# Shaping a nanobody against a radical SAM core domain-containing protein

The target is a radical SAM core domain-containing protein, or possibly one domain of it: MSSIIYGPVPSWRLGRSLGVDLLTGDGKTCSFDCIYCQLGRTARRLAVRAEFVPLSALARELEGARNVPADYVTFSGMGEPTLASNLGDALRLAREVLGLPTAVLTNSSLMAREDVRRELAYADVVVAKLDAPDEQLFRRINQALPSFSLTEIVESIELFRTAYTGKLALQIMFVEANRDAARSMAAIAGKLSPDEVQINTPLRPCPVRPLTTDEIAAIREEFRMLPNVVTVYDAVRPEVVAIDVLETRRRRPET

The starting binder is a nanobody (VHH): QVQLVESGGGLVQAGGSLRLSCVVSGSISSNNIMGWYRQAPGKQRELVAAITSSGLTNYVDSVKGRFTISKDNAKKTVYLQMNSLKPEDTADYFCNLKSLGYPRYEVWGQGTQVTVSS

Structure prediction before any mutation:
Amino acid sequence: MSSIIYGPVPSWRLGRSLGVDLLTGDGKTCSFDCIYCQLGRTARRLAVRAEFVPLSALARELEGARNVPADYVTFSGMGEPTLASNLGDALRLAREVLGLPTAVLTNSSLMAREDVRRELAYADVVVAKLDAPDEQLFRRINQALPSFSLTEIVESIELFRTAYTGKLALQIMFVEANRDAARSMAAIAGKLSPDEVQINTPLRPCPVRPLTTDEIAAIREEFRMLPNVVTVYDAVRPEVVAIDVLETRRRRPET
Amino acid sequence: QVQLVESGGGLVQAGGSLRLSCVVSGSISSNNIMGWYRQAPGKQRELVAAITSSGLTNYVDSVKGRFTISKDNAKKTVYLQMNSLKPEDTADYFCNLKSLGYPRYEVWGQGTQVTVSS
Repeated sequence: MSSIIYGPVPSWRLGRSLGVDLLTGDGKTCSFDCIYCQLGRTARRLAVRAEFVPLSALARELEGARNVPADYVTFSGMGEPTLASNLGDALRLAREVLGLPTAVLTNSSLMAREDVRRELAYADVVVAKLDAPDEQLFRRINQALPSFSLTEIVESIELFRTAYTGKLALQIMFVEANRDAARSMAAIAGKLSPDEVQINTPLRPCPVRPLTTDEIAAIREEFRMLPNVVTVYDAVRPEVVAIDVLETRRRRPET
Repeated sequence: QVQLVESGGGLVQAGGSLRLSCVVSGSISSNNIMGWYRQAPGKQRELVAAITSSGLTNYVDSVKGRFTISKDNAKKTVYLQMNSLKPEDTADYFCNLKSLGYPRYEVWGQGTQVTVSS
């Protein structure tokens, strides 16, 4: 039986990150099929929300994790957390039981839904991913179904910004396919007014090569007018001891 | 120079309806968020409703199901249809525009008073 909780893992932005996987299936459950994803191809491609794990099962695992050293409880795992219809209740439960701040890592695809924006607002940190400045590159990188609109996703992040009082970070995964879009992405980031821009490239094994430190530095230069920009190469990674190495590797392969 | 002019406020009995209008003048980016905010005496200005270029909306919980925000792009006008009005809806209502284009900017209207009598 797959656990719901995994890690803690070292997070370049969240310290010792205790993971919660509300999807827990035998493969990736996601709205996208990104070319860079370390979890491989999406096994279950969904665009609608459902309950995948009961809140009572999460409550039991959270009780067992009360004494695990961690800085954040992070909702991520084997796919897109906003597909879980009980995400909001899970966020509140995790904070109540563990007394730790919560974070959600999301590909932003479902943020056009009001219920998703409301539930994300329970988190202390929302890391919203945005990898493309236009629809063509969006389709190429994120492999999104035609029902998803990049314009609508960008607008939904901005709408979320207007009401959200926690920390909004914008994470951009740079790979060969989008490396030349850095200036366009910086313009969009400026419009979204995130508290932090996180320039990422896939350092763990995945289907595409990571960009080098020099390539990421050139990309970072295009963001110089924004007040808070970090890159994956700048980060300090804390020492952690995972509660279950195998369950952790299922969510973080080759780590 | 972008300006926002509100109209449609006034005095109404509890349970009644009003429709606020906000006319935009000047050149604006097609990508924007427009909204209505309100401020009661001695209180902070609060969001009431917002609408994006693609039609996504947000409402404060206290008005959900009673208020509807909409826009007419041809008339450059944003509306707030306010139904089932309550005395606690009494406030100055302000139109707001946030440009999603470049440069990013924000514009406020002068406001229109809504008074709901019991």

The site is largely helical. The binder's CDR2 meets target Glu155 and Leu159, CDR1 lies against Glu158 and Leu159, and CDR3 reaches Glu158 and Lys191. Numbering is sequential along each chain and follows no antibody scheme.

All structures and binding effects here are computed rather than measured, and may be mistaken. Each round is compared with the incumbent, the best design so far.

## Round 1: S54A/K98L

Q: What does S54A/K98L do to the starting binder?

A: The pair is predicted to impair binding and is dropped. In CDR2, Ser54 hydrogen-bonds to target Glu155 through both backbone and side chain, while Lys98 in CDR3 only grazes target Thr162. The variant has no reliable pose. Losing the hydroxyl may matter, but neither substitution can be blamed alone.

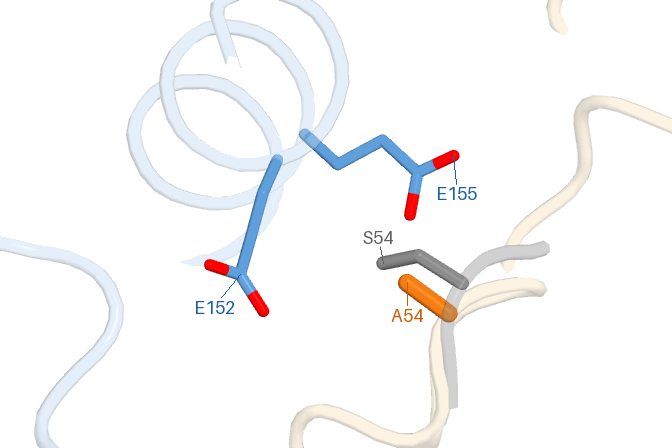
S54A is shown with the old side chain in gray, the new one in orange, and target Glu152 and Glu155 in blue. Only one of the repeated predictions is pictured each time, with dashes for its possible hydrogen bonds; the discussion ignores those that don't recur across predictions.

## Round 2: L56R

Q: How does L56R fare in CDR2?

A: The calculation disfavors it, so Leu56 stays. The leucine rests against target Ala112, Glu152 and Ser156, and the arginine variant cannot be placed with confidence. A long, charged side chain may fit this patch poorly, despite the nearby glutamate.

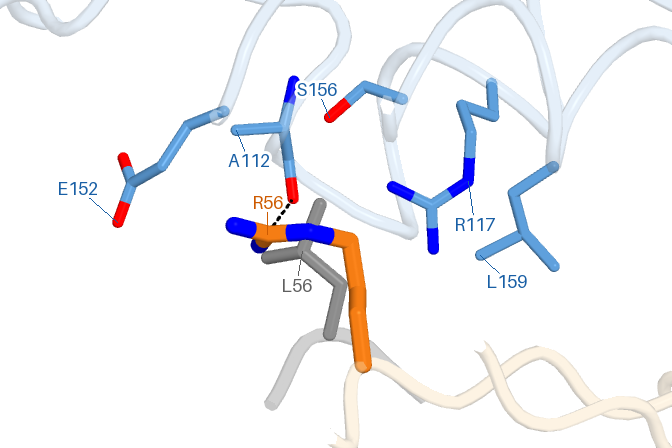
L56R appears with target Ala112, Arg117, Glu152, Ser156 and Leu159.

## Round 3: S54V

Q: What follows from S54V?

A: Predicted binding is about unchanged, and the incumbent stands. Val54 keeps the backbone hydrogen bond to target Glu155 and replaces the hydroxyl's bond with packing. Binder Ser53 gains a hydrogen bond to the same glutamate, which may compensate.

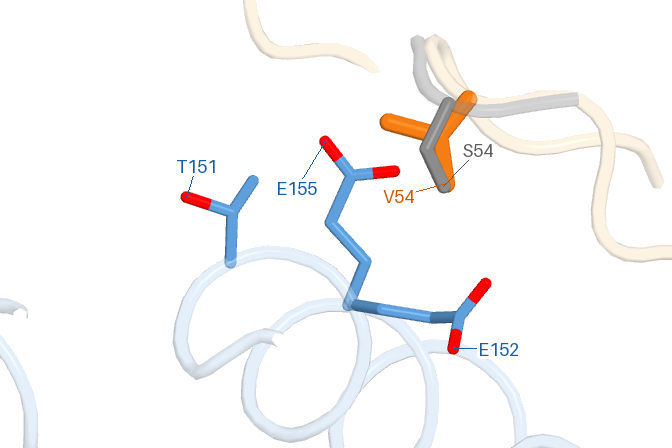
S54V is shown beside target Thr151, Glu152 and Glu155.

## Round 4: I33H/T52F

Q: What happens when I33H/T52F puts rings in CDR1 and CDR2?

A: The result is a predicted loss, and both are discarded. Binder Ile33 lies against target Glu158 and Leu159, while binder Thr52 touches Leu159 and hydrogen-bonds to Glu155. No trustworthy pose emerges for the variant. Crowding or the missing hydroxyl could be responsible, but the two substitutions cannot be separated.

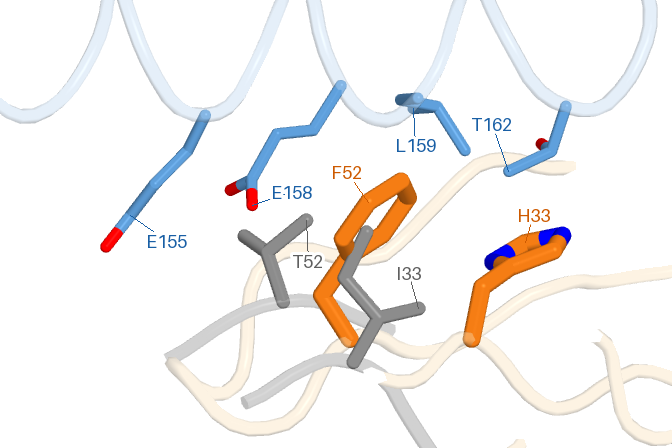
I33H/T52F appears with target Glu155, Glu158, Leu159 and Thr162.

## Round 5: L100E/G101S

Q: How does CDR3 respond to L100E/G101S?

A: The calculation finds little difference, so neither is kept. Like leucine, Glu100 lies against target Glu158. It adds contact with target Lys191 but brings its negative charge near Glu155 and Glu158, effects that may cancel. Binder Gly101 only brushes Lys191, and Ser101 makes no lasting contact.

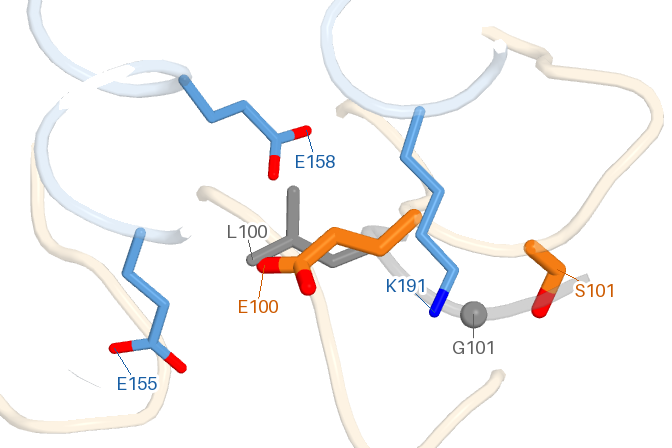
L100E/G101S is shown with target Glu155, Glu158 and Lys191.

## Round 6: S54F

Q: What is the effect of S54F?

A: It is predicted to impair binding, and Ser54 remains. The hydroxyl that bonds to target Glu155 is gone, and the new pose is uncertain. Since valine is tolerated without a hydroxyl, the ring's bulk is the likelier problem.

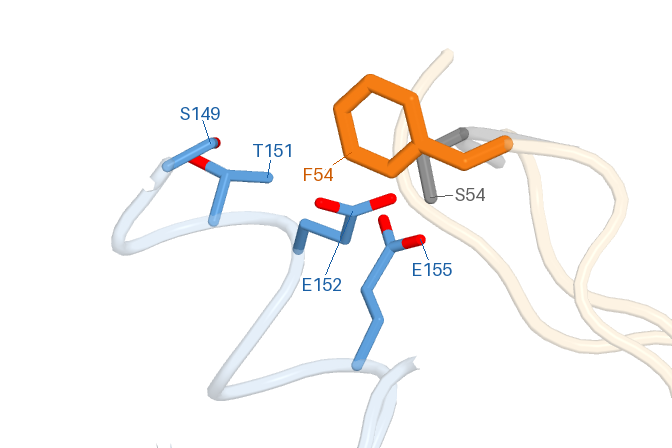
S54F appears with target Ser149, Thr151, Glu152 and Glu155.

## Round 7: N31S

Q: What does N31S do in CDR1?

A: It brings a predicted gain and enters the incumbent. Both Asn31 and Ser31 make only glancing contact with target Glu155, so the contacts do not explain the result.

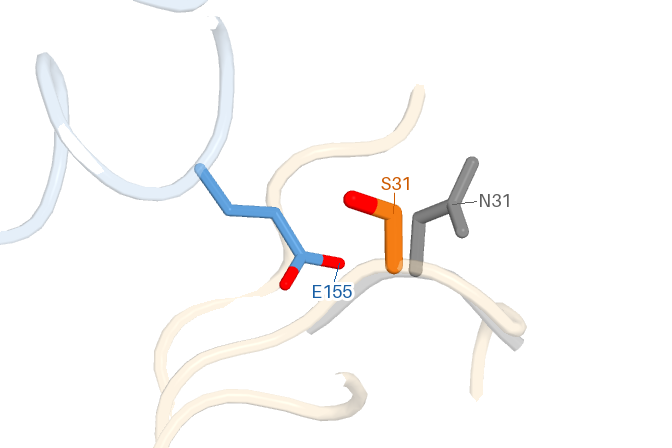
N31S is shown beside target Glu155.

## Round 8: R104F

Q: How does R104F fare in CDR3?

A: It is predicted to improve binding greatly and is carried forward. Arg104 forms a salt bridge with target Glu158, leans on Lys191, and hydrogen-bonds to Ser193 and the Lys191 backbone. Phe104 instead settles against target Ala187 and Lys191.

Elsewhere, binder Lys98 takes up a hydrogen bond to the Lys191 backbone, and binder Leu47 and Leu100 gain contact with target Thr162 and Glu155, respectively. The ring probably suits the nonpolar surface formed by alanine and lysine's hydrocarbon stem, whereas an exposed salt bridge must compete with water.

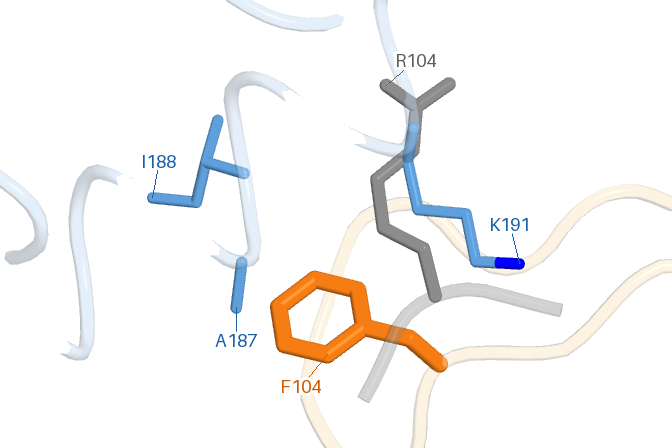
R104F appears with target Ala187, Ile188 and Lys191, with the old binder laid onto the new pose.

## Round 9: I33V/N58L

Q: What comes of I33V/N58L?

A: The calculation favors the pair, and both join the incumbent. In CDR1, the smaller Val33 keeps contact with target Glu158 but lets go of Leu159. In CDR2, Asn58 touches only target Leu159, whereas Leu58 also reaches Thr162 and Ala163. Binder Ser54 now meets target Glu152, and binder Leu100 meets target Val154. Broader nonpolar packing is a plausible cause, though neither substitution is tested alone.

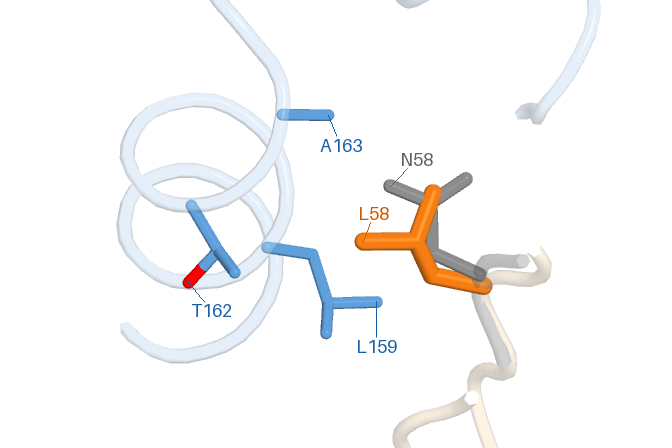
N58L is shown with target Leu159, Thr162 and Ala163.

## Round 10: F104M

Q: What happens with F104M?

A: A large predicted loss follows, so Phe104 stays. In the incumbent, the ring covers target Ala187, Ile188 and Lys191. Met104 lies against target Arg161 instead, and the pose shifts.

Binder Ser31, which by now hydrogen-bonds to target Glu155, switches to Glu158 and Lys191. Binder Val33 and Leu47 lose their respective contacts with target Glu158 and Thr162. Hydrophobicity alone seems insufficient at position 104, and the ring's rigid shape may help seat the binder.

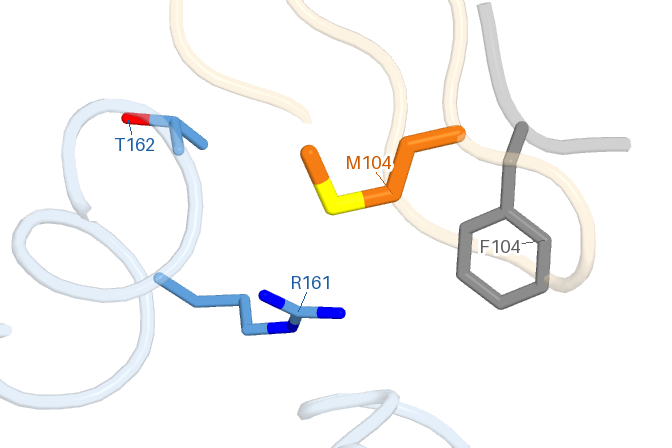
F104M appears with target Arg161 and Thr162, with the old binder laid onto the new pose.

## Round 11: L100V

Q: How does L100V compare with the incumbent?

A: It is strongly disfavored by the calculation and set aside. Leu100 spans target Val154, Glu155 and Glu158, and the shorter valine misses Glu155. Reach may matter, which would fit the earlier tolerance of glutamate in a paired substitution, but this modest contact change hardly explains so large an effect.

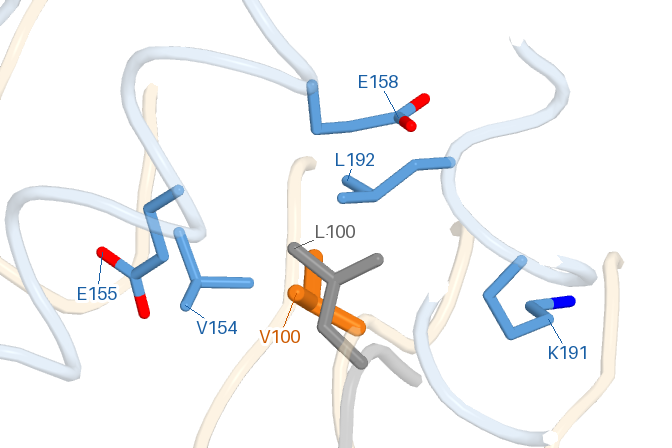
L100V is shown with target Val154, Glu155, Glu158, Lys191 and Leu192.

## Round 12: S54N/E106D

Q: What does S54N/E106D change?

A: Together they are predicted to impair binding, and the incumbent holds. Asn54 retains the backbone hydrogen bond to target Glu155 but loses serine's side-chain bond and its contact with Glu152. In CDR3, Glu106 and Asp106 alike scarcely reach target Lys191. The contacts point toward position 54 without isolating it.

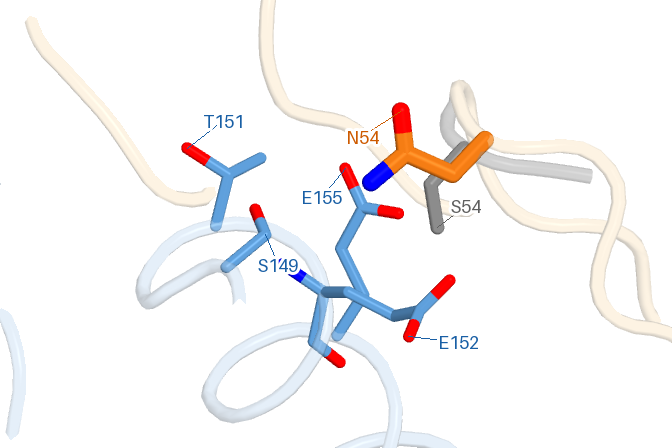
S54N appears with target Ser149, Thr151, Glu152 and Glu155.

## Round 13: F104Q

Q: What is the outcome of F104Q?

A: It gives a predicted loss and is not adopted. Gln104 still touches target Lys191 but gives up Ala187 and Ile188, although binder Gly101 gains a backbone hydrogen bond to Lys191. A polar amide is probably a poor replacement for a ring on this nonpolar patch.

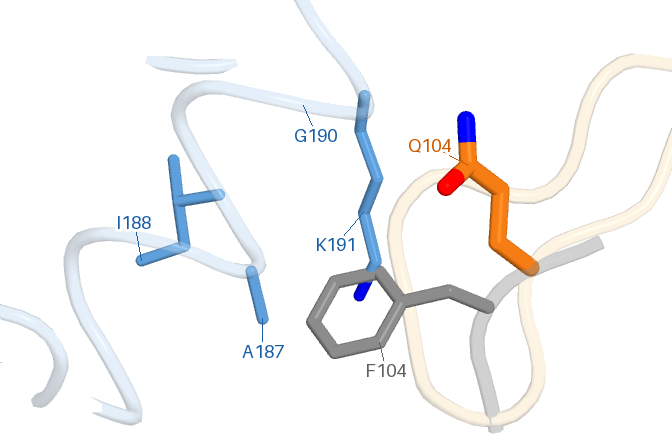
F104Q is shown with target Ala187, Ile188, Gly190 and Lys191.

## Round 14: S31Y/S53R

Q: How does S31Y/S53R fare?

A: The calculation strongly disfavors it, so both serines remain. Each hydrogen-bonds to target Glu155 in the incumbent. Tyr31 rests on target Thr151 instead, Arg53 hardly contacts Glu155, and binder Ser54 loses touch with target Glu152. Small donors seem to fit around Glu155 better than large ones, even with an opposite charge available, though each substitution's share is unknown.

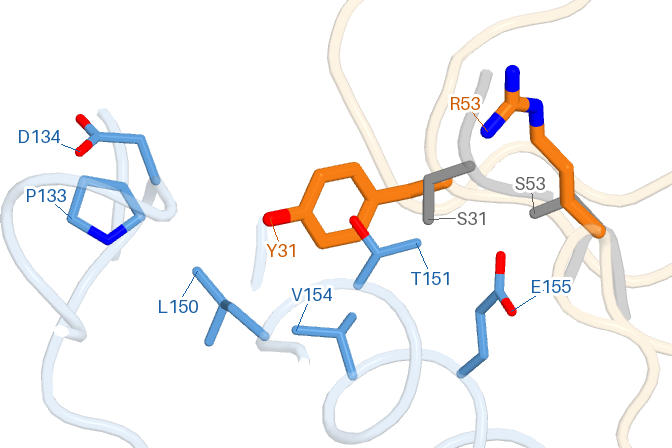
S31Y/S53R appears with target residues including Thr151, Val154 and Glu155.

## The resulting design

The best design carries N31S/I33V/N58L/R104F and is predicted to bind far better than the start: QVQLVESGGGLVQAGGSLRLSCVVSGSISSSNVMGWYRQAPGKQRELVAAITSSGLTLYVDSVKGRFTISKDNAKKTVYLQMNSLKPEDTADYFCNLKSLGYPFYEVWGQGTQVTVSS

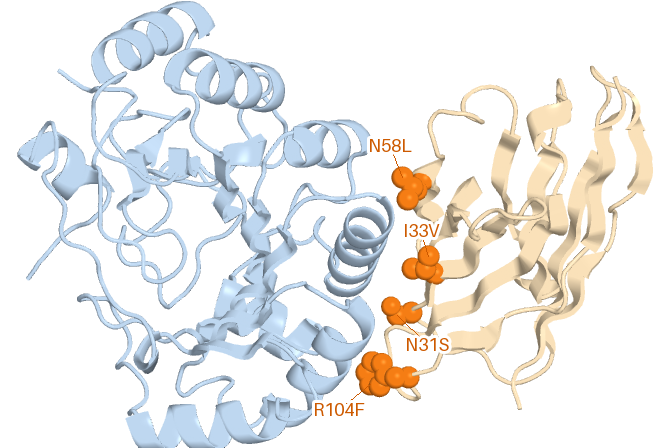
The final complex shows the target in pale blue, the binder in pale orange, and the side chains that differ from the start as orange spheres.

## What this target wants from a binder

The predictions favor small hydroxyl-bearing side chains around target Glu155, supplied by binder Ser31, Thr52, Ser53 and Ser54, although valine is tolerated at 54 in the starting design.

Around this polar center they favor nonpolar packing. Binder Phe104, the clearest single predicted gain, lays an aromatic ring on target Ala187, Ile188 and Lys191. Binder Leu100 reaches across target Val154, Glu155 and Glu158, and binder Leu56 and Leu58 cover the surface around target Leu159, with Leu58 tested only alongside Val33. The model also has salt bridges from binder Lys64 and Lys98 to target Glu114 and Glu158, though their individual value is untested.

The predictions argue against bulky replacements in the hydroxyl cluster, arginine at binder position 56, shortening Leu100 to valine, and trading the Phe104 ring for a flexible chain.